Side-chain changes in a minibinder against an HTH hxlR-type domain-containing protein

The target was an HTH hxlR-type domain-containing protein.

Target sequence: MKKITSKSGCAVETTLSVIGGTWKPIILFRLLLGKMRFMQLAHSIPSVTQRMLTLQLRELECDGVILRTIYPEVPPRVEYELTELGFSLQPILEMMNDWGRNYQKINEVSNDNLDIT

Starting binder sequence: MTNKEAVELEEKIMKALLEKGEMKLFYKLADAYEFVSAFYGDEENGIEDTYEKDEAELEEIFSFVKELAEEFL

Here is the predicted structure of the unmutated complex.
């Protein structure tokens, strides 16, 4: 159950209650590129399990930052996309990515970079 | 009931629900299908389940699926 109130009195806590953790910012970052099906998201984040991805997506939907569309077919096709509220996070997600890329340079880490700019 | 058995049964039920126009139940079952399918997919990939918090939800889904199978199949 998502809390809306801030215990610390700092609005950063509220932001983290929506996008905090390893997977949620990454999921949202992927969806900046457009609508994606479940397995497209799963393949784009190879370290996340399908169970964890499902749970994270449900929480993001509950918080109103993504829209989940189920098409009436068997097996059901499910698609995910950012809402208007979700897109309002774009500057934050881009700055998180930029900071991370710079931190990797400082540490000479040769991991893949998820750069949408 | 295994996650594989639940997925297979859910697909049969969903086909029946579509044929009858039972769309409210279809979407409810589709939510359940997505949840169980994620567990089944991880099992197929050899991923050990380290999270016990969802066992109660799976049992609720299995009960729901069995009830629907009796009604619609």
């Amino acid at each position: 159950m998502k809390k809306i109130t801030s215990k610390s009195g700092c609005a950063v806590e509220t932001t983290l209650s929506v996008i905090g953790g390893t997977w949620k910012p990454i999921i949202l970052f992927r969806l900046l590129l457009g609508k994606m099906r479940f397995m497209q998201l799963a393949h784009s984040i190879p370290s996340v399990t399908q169970r964890m991805l499902t749970l994270q997506l449900r929480e993001l939907e509950c918080d109103g930052v993504i829209l989940r569309t189920i098409y009436p077919e068997v097996p059901p096709r499910v698609e995910y996309e950012l809402t208007e509220l979700g897109f309002s996070l774009q500057p934050i997600l881009e700055m998180m990515n930029d900071w991370g890329r710079n931190y990797q340079k400082i540490n000479e880490v040769s991991n893949d970079n998820l750069d949408i700019t | 009931m295994t996650n594989k058995e639940a997925v297979e049964l859910e697909e049969k039920i969903m086909k029946a629900l579509l044929e009858k126009g039972e769309m409210k139940l279809f979407y409810k079952l589709a939510d359940a299908y997505e949840f169980v399918s994620a567990f089944y997919g991880d099992e197929e990939n050899g991923i050990e389940d380290t999270y016990e918090k969802d066992e109660a939800e799976l049992e609720e889904i299995f009960s729901f699926v069995k009830e629907l199978a009796e009604e619609f199949l």

All structures and binding outcomes described here were predicted by computation rather than measured.

1. The first variant, D42N, reduced predicted binding relative to the starting design, which served as the reference. In binder helix 2, Asp42 had rested against target Thr49 and Gln50, hydrogen-bonded to the backbone of Gln50 and Arg51, and formed a salt bridge with Arg51. Asparagine kept only the bond to the Gln50 backbone, and binder Ile47 lost touch with target Thr49. New contacts from binder Asp49 and Asp54 did not compensate. A charged carboxylate probably suited this stretch of backbone better than a neutral amide of similar size.

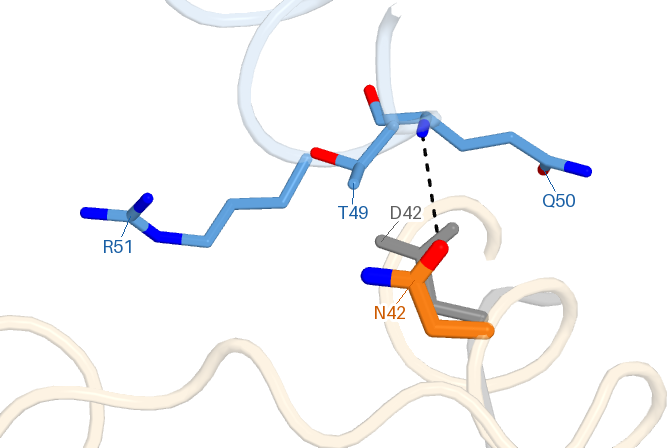
D42N, with the old side chain in gray, the new one in orange, and target Thr49, Gln50 and Arg51 in blue. Here and below, any dashes link polar atoms that lie close in one sampled model; the discussion ignores those that don't recur across predictions.

2. K15N, in helix 1, left predicted binding essentially unchanged. Binder Lys15 had lain against target Val74, and the shorter asparagine did the same. Neither the length nor the positive charge of lysine seemed necessary for this contact, and the change was not carried forward.

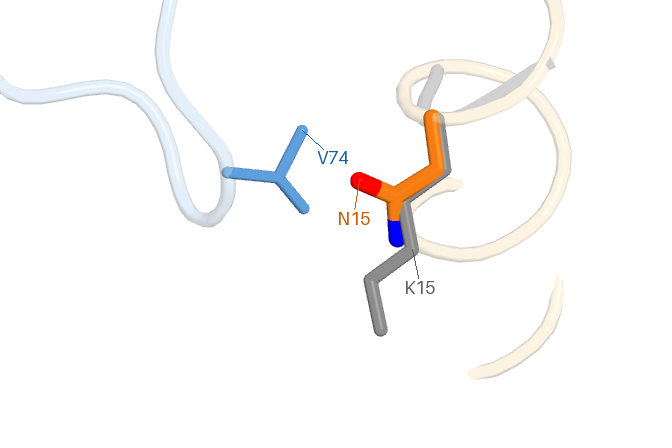
K15N beside target Val74.

3. With Y33M, in helix 2, predicted binding was reduced. Binder Tyr33 had leaned on Pro75 and Pro76 in a target loop, whereas methionine found no lasting partner. Aromatic rings offer a broad, flat face to proline rings, and a flexible methionine was probably a poor substitute for that shape.

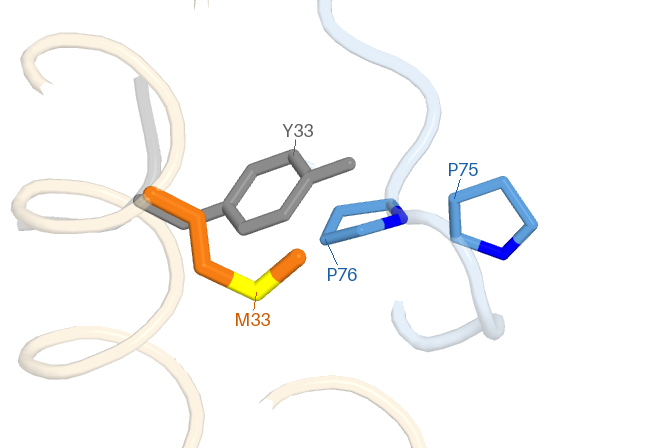
Y33M with target Pro75 and Pro76.

4. The helix 2 change F26S reduced predicted binding. Binder Phe26 had sat against target Pro72, which the small, polar serine only grazed. Neighboring contacts also rearranged: binder Glu11 moved from target Val74 to Pro75, binder Met14 and Tyr27 gained contacts on that loop, and binder Lys15 and Ala30 lost target Val74 and Ile70, respectively. The phenyl ring may have both covered the proline and helped to seat the surrounding residues.

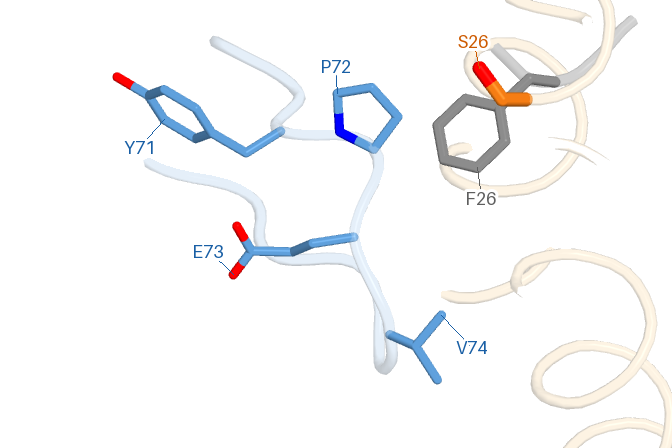
F26S near target Tyr71, Pro72, Glu73 and Val74.

5. I47Y, in the binder loop after helix 2, made no appreciable difference to predicted binding. Tyrosine met target Thr49 as isoleucine had, so there appeared to be room for a larger residue. Binder Asp49 lost its packing and salt bridge with target Arg51, at no evident net cost. The reference kept Ile47.

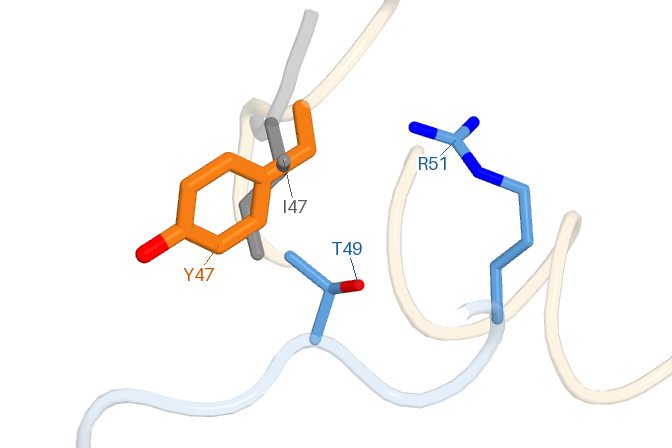
I47Y with target Thr49 and Arg51.

6. Predicted binding stayed about the same with F39Y, in helix 2. Both the old phenylalanine and the new tyrosine lay against target Arg51. The added hydroxyl found no hydrogen-bond partner on the target, consistent with the two rings behaving alike here.

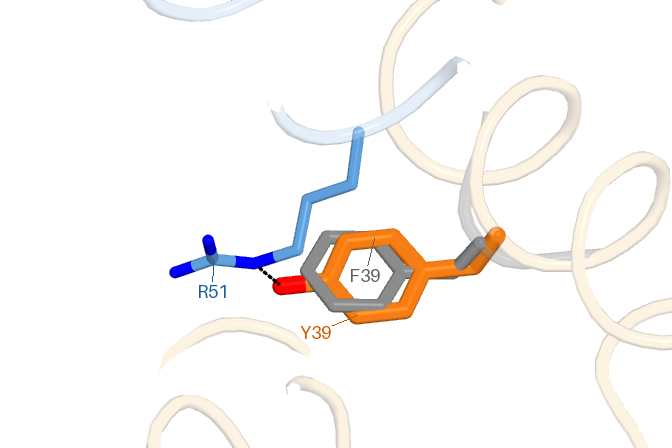
F39Y beside target Arg51.

7. The D42S variant had reduced predicted binding. Serine kept a hydrogen bond to the backbone of target Arg51 but gave up the rest of what aspartate had supplied: the Gln50 backbone bond, the salt bridge, and the packing against Thr49 and Gln50. As with asparagine, a neutral polar group seemed able to do only part of the work of the carboxylate.

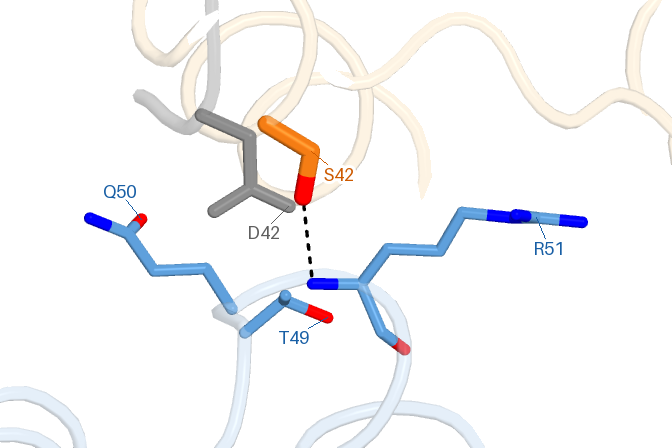
D42S with target Thr49, Gln50 and Arg51.

8. Shortening a binder loop side chain with I47V left predicted binding effectively unchanged. Valine, which is branched like isoleucine but smaller by a carbon, still reached target Thr49. That extra carbon apparently contributed little.

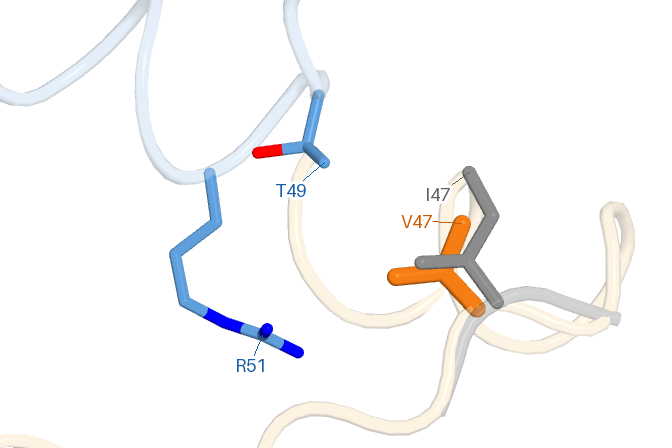
I47V near target Thr49 and Arg51.

9. For K15I, predicted binding was level with the reference. Isoleucine took over the contact that lysine had made with target Val74, while elsewhere binder Asp49 stopped packing against target Arg51. Pairing a hydrophobic residue with valine is chemically reasonable, but charged, polar and nonpolar side chains had now all performed similarly at binder position 15.

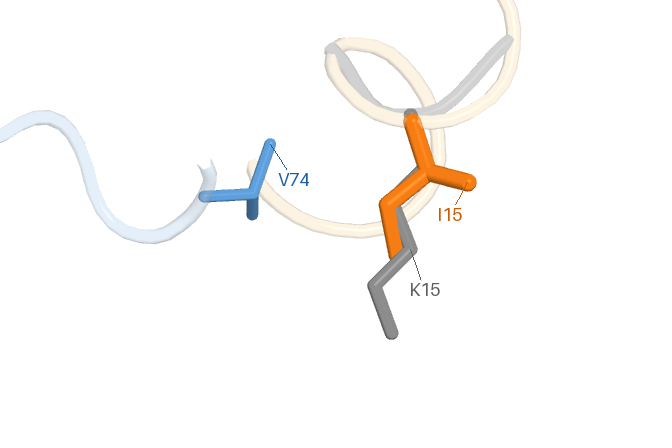
K15I beside target Val74.

10. D49A, in the binder loop, greatly reduced predicted binding. Asp49 had packed against target Arg51 and formed a salt bridge with it, but alanine made no persistent contact, and the binder shifted on the target. Binder Asp31 lost its backbone hydrogen bond with target Arg58, binder Phe39 left target Arg51, and binder Asp42 left target Thr49. Because the same salt bridge had disappeared harmlessly in variant 5, the wider displacement was a likelier explanation than the missing charge pair alone.

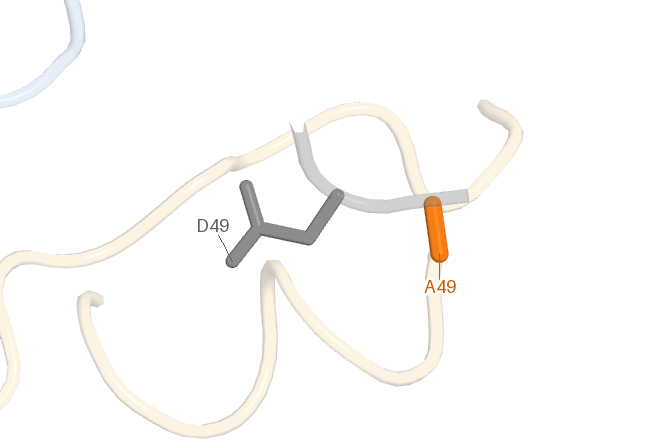
D49A, with the old binder superimposed on the new pose and no target residue near enough to be drawn.

11. F39V, in helix 2, improved predicted binding. Valine preserved the contact that phenylalanine had made with target Arg51, and Asp54 in binder helix 3 now touched that arginine too. Removing a bulky ring may have let the arginine settle closer to the acidic residues of the binder, something the equally bulky tyrosine would not have allowed. This variant replaced the starting design as the reference.

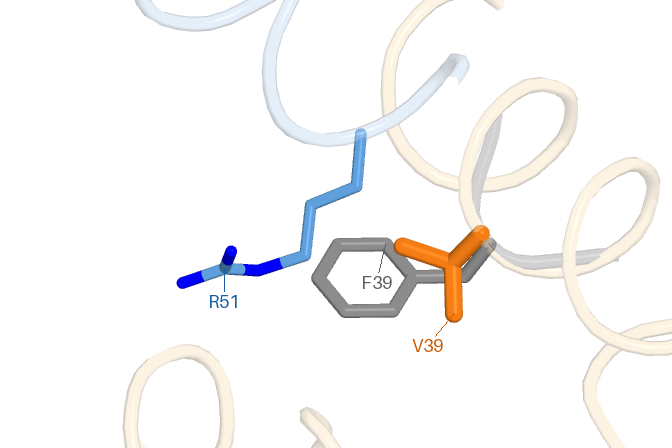
F39V beside target Arg51.

12. Against the new reference, I47G reduced predicted binding. Isoleucine had touched target Thr49, and glycine, having no side chain, lost that contact. Target Arg58 also exchanged its salt bridge with binder Glu57 for one with binder Glu34. Since tyrosine and valine had both been tolerated, the cost probably came from leaving Thr49 uncovered, from the flexibility that glycine brings to a loop, or from both.

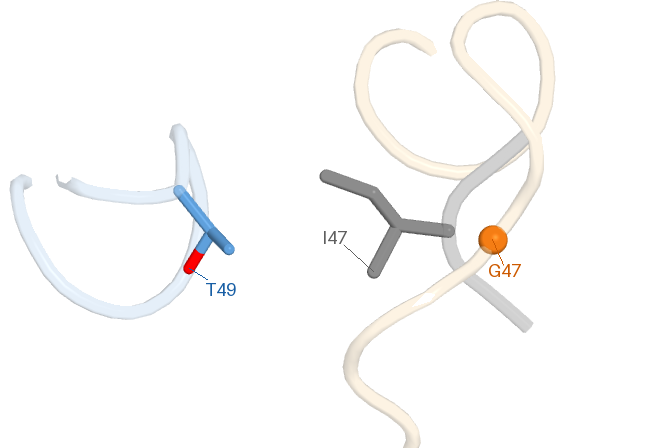
I47G beside target Thr49.

13. With I47Q, predicted binding held steady. Glutamine took the place of isoleucine against target Thr49 despite its polar tip. Binder position 47 thus seemed to need a side chain that reached the threonine, with little preference about its chemistry. Isoleucine stayed in the reference.

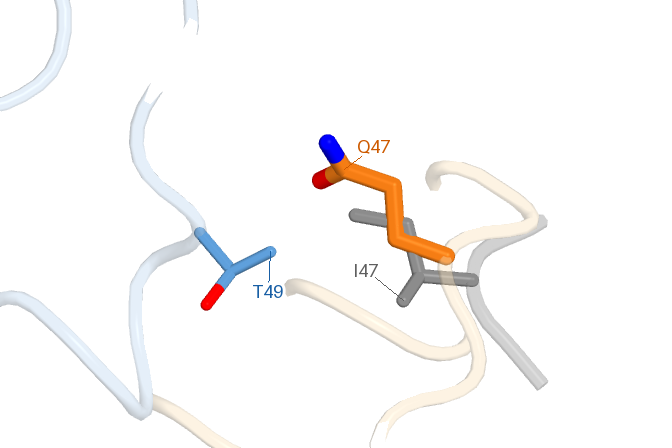
I47Q beside target Thr49.

14. Predicted binding was sharply reduced by D42Q. In this reference, binder Asp42 had nestled against target Thr49 and Gln50 and hydrogen-bonded to the backbone of Gln50 and Arg51. Glutamine offered only a hydrogen bond to Gln50. The contact of binder Ile47 with target Thr49 and the salt bridge of binder Glu57 with target Arg58 also vanished. Backbone groups have little freedom to adjust to a new partner, so a residue that was both longer and uncharged was probably an especially poor match.

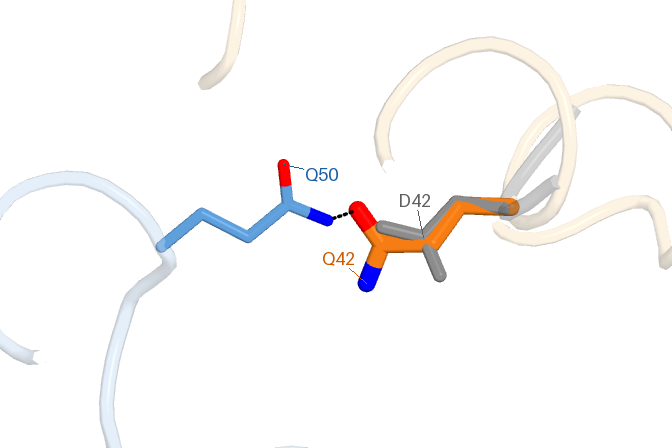
D42Q near target Gln50, with the old binder superimposed on the new pose.

15. With E34I, in helix 2, predicted binding improved. Binder Glu34 had formed a salt bridge with target Arg68 and a hydrogen bond with Tyr80. Isoleucine gave up both and instead fitted against Arg68, Ile70 and Val78 on the target's strands. A carboxylate pays a price for shedding water beside a partly nonpolar surface, and its polar bonds may not have repaid that price here. The reference now carried both F39V and E34I.

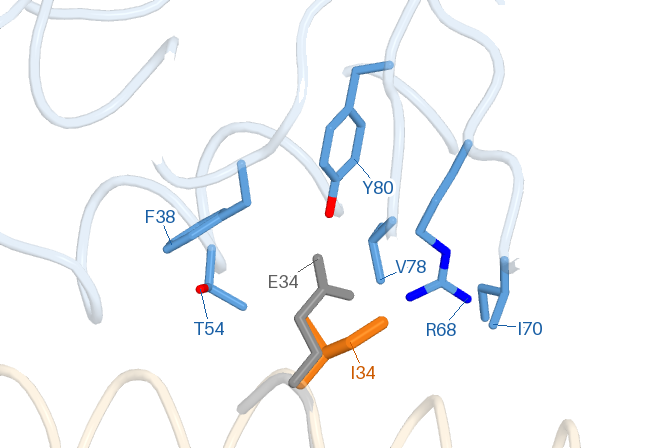
E34I among target Phe38, Thr54, Arg68, Ile70, Val78 and Tyr80.

16. The binder loop change Y51T improved predicted binding. Binder Tyr51 had made no consistent contact with the target, and threonine only brushed target Arg51, so the direct contacts did not explain the result. Nearby, binder Asp49 gained packing against that arginine, which suggested that the smaller residue might have helped the loop settle around it. Y51T joined the other two changes in the reference.

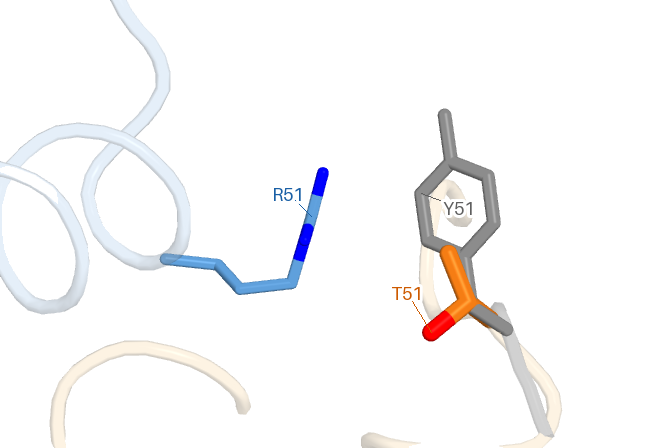
Binder change Y51T beside target Arg51.

17. A30W, in helix 2, brought a large reduction in predicted binding. Binder Ala30 had fitted against target Ile70 and Pro76, and tryptophan reached Arg68 and Val78 as well. Its neighbors paid for this: binder Tyr33 lost target Pro75, and binder Ile34 lost target Arg68 and Ile70 while picking up Phe38. The large indole ring probably crowded an already close fit, so that wider contact from one residue came with a poorer interface overall.

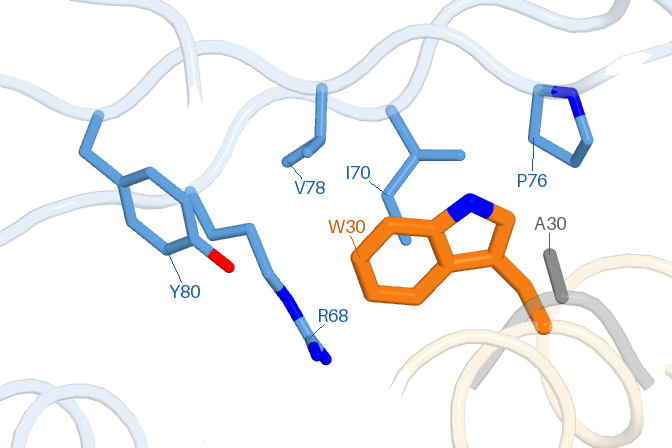
A30W among target Arg68, Ile70, Pro76, Val78 and Tyr80.

18. I34Q left predicted binding about where it was. Isoleucine had lain against target Arg68, Ile70 and Val78, whereas glutamine kept the Val78 contact and hydrogen-bonded to Arg68 and Tyr80. Glutamine closely resembles the original glutamate but is neutral, so the gain in variant 15 may have owed more to removing the charge than to adding a hydrophobic group. The reference retained Ile34.

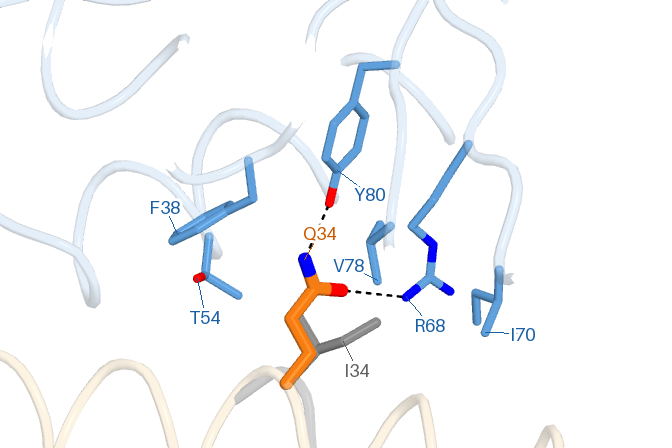
I34Q among target Phe38, Thr54, Arg68, Ile70, Val78 and Tyr80.

19. Predicted binding was essentially unchanged by D49L. Binder Asp49 had hydrogen-bonded to target Thr49 and met Arg51 through both packing and a salt bridge. With leucine, these gave way to a backbone hydrogen bond with Arg51. A negative charge was therefore dispensable here, at least in this reference. Leucine may have supported the loop in a way that alanine could not, although the two were tested in different backgrounds. The change was not adopted.

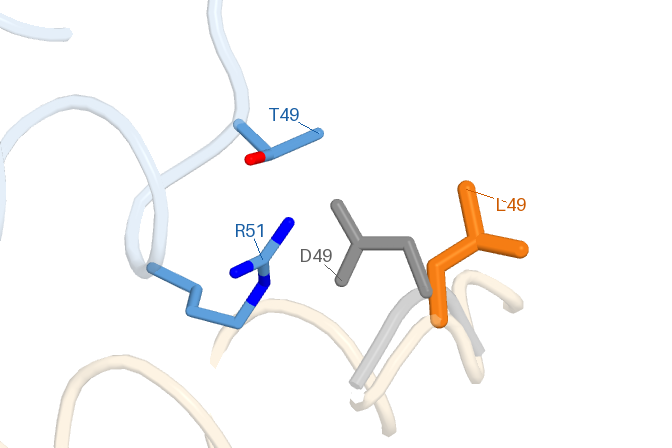
D49L with target Thr49 and Arg51.

The best design overall was variant 16, which combined E34I, F39V and Y51T. Its predicted binding was greatly improved over the starting design, and its interface was modelled with confidence.

Final binder sequence: MTNKEAVELEEKIMKALLEKGEMKLFYKLADAYIFVSAVYGDEENGIEDTTEKDEAELEEIFSFVKELAEEFL

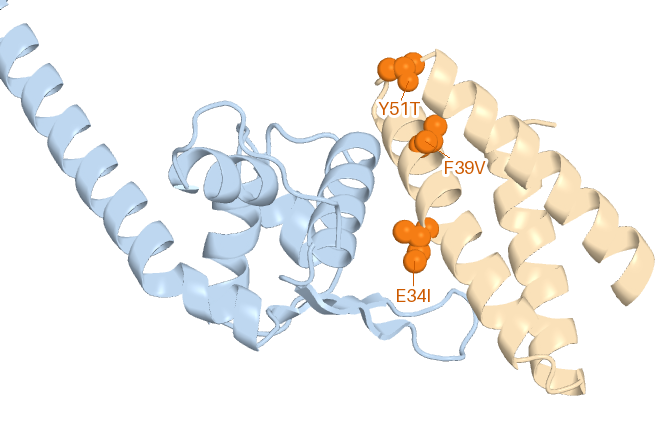
The final complex, with the target in pale blue, the binder in pale orange, and the side chains changed by E34I, F39V and Y51T as orange spheres.

The predictions favored a binder that held two regions of this target together. At the first, target Thr49 to Arg51, the clearest requirement was aspartate at binder position 42, directed at the backbone. Asparagine, serine and especially glutamine all reduced predicted binding. Around target Arg51, small branched residues were preferred to aromatic ones, with valine at binder position 39 and threonine at 51. Binder position 47 accepted varied side chains as long as they reached target Thr49, and binder position 49 accepted aspartate or, in the final background, leucine.

At the second region, the target's strands and proline-rich loop from Arg68 to Tyr80, the predictions favored aromatic rings at binder positions 26 and 33 against the prolines, a small alanine at 30, and an uncharged isoleucine or glutamine at 34. Binder position 15 was permissive. The final model also had salt bridges from binder Asp31, Asp54 and Glu57 to target Arg68, Arg51 and Arg58, respectively, although no variant tested those binder residues directly.

The choices to avoid in the binder, according to these predictions, were replacing Asp42, removing the rings at 26 or 33, forcing tryptophan into position 30, keeping glutamate at 34, and trimming the loop to glycine at 47 or alanine at 49.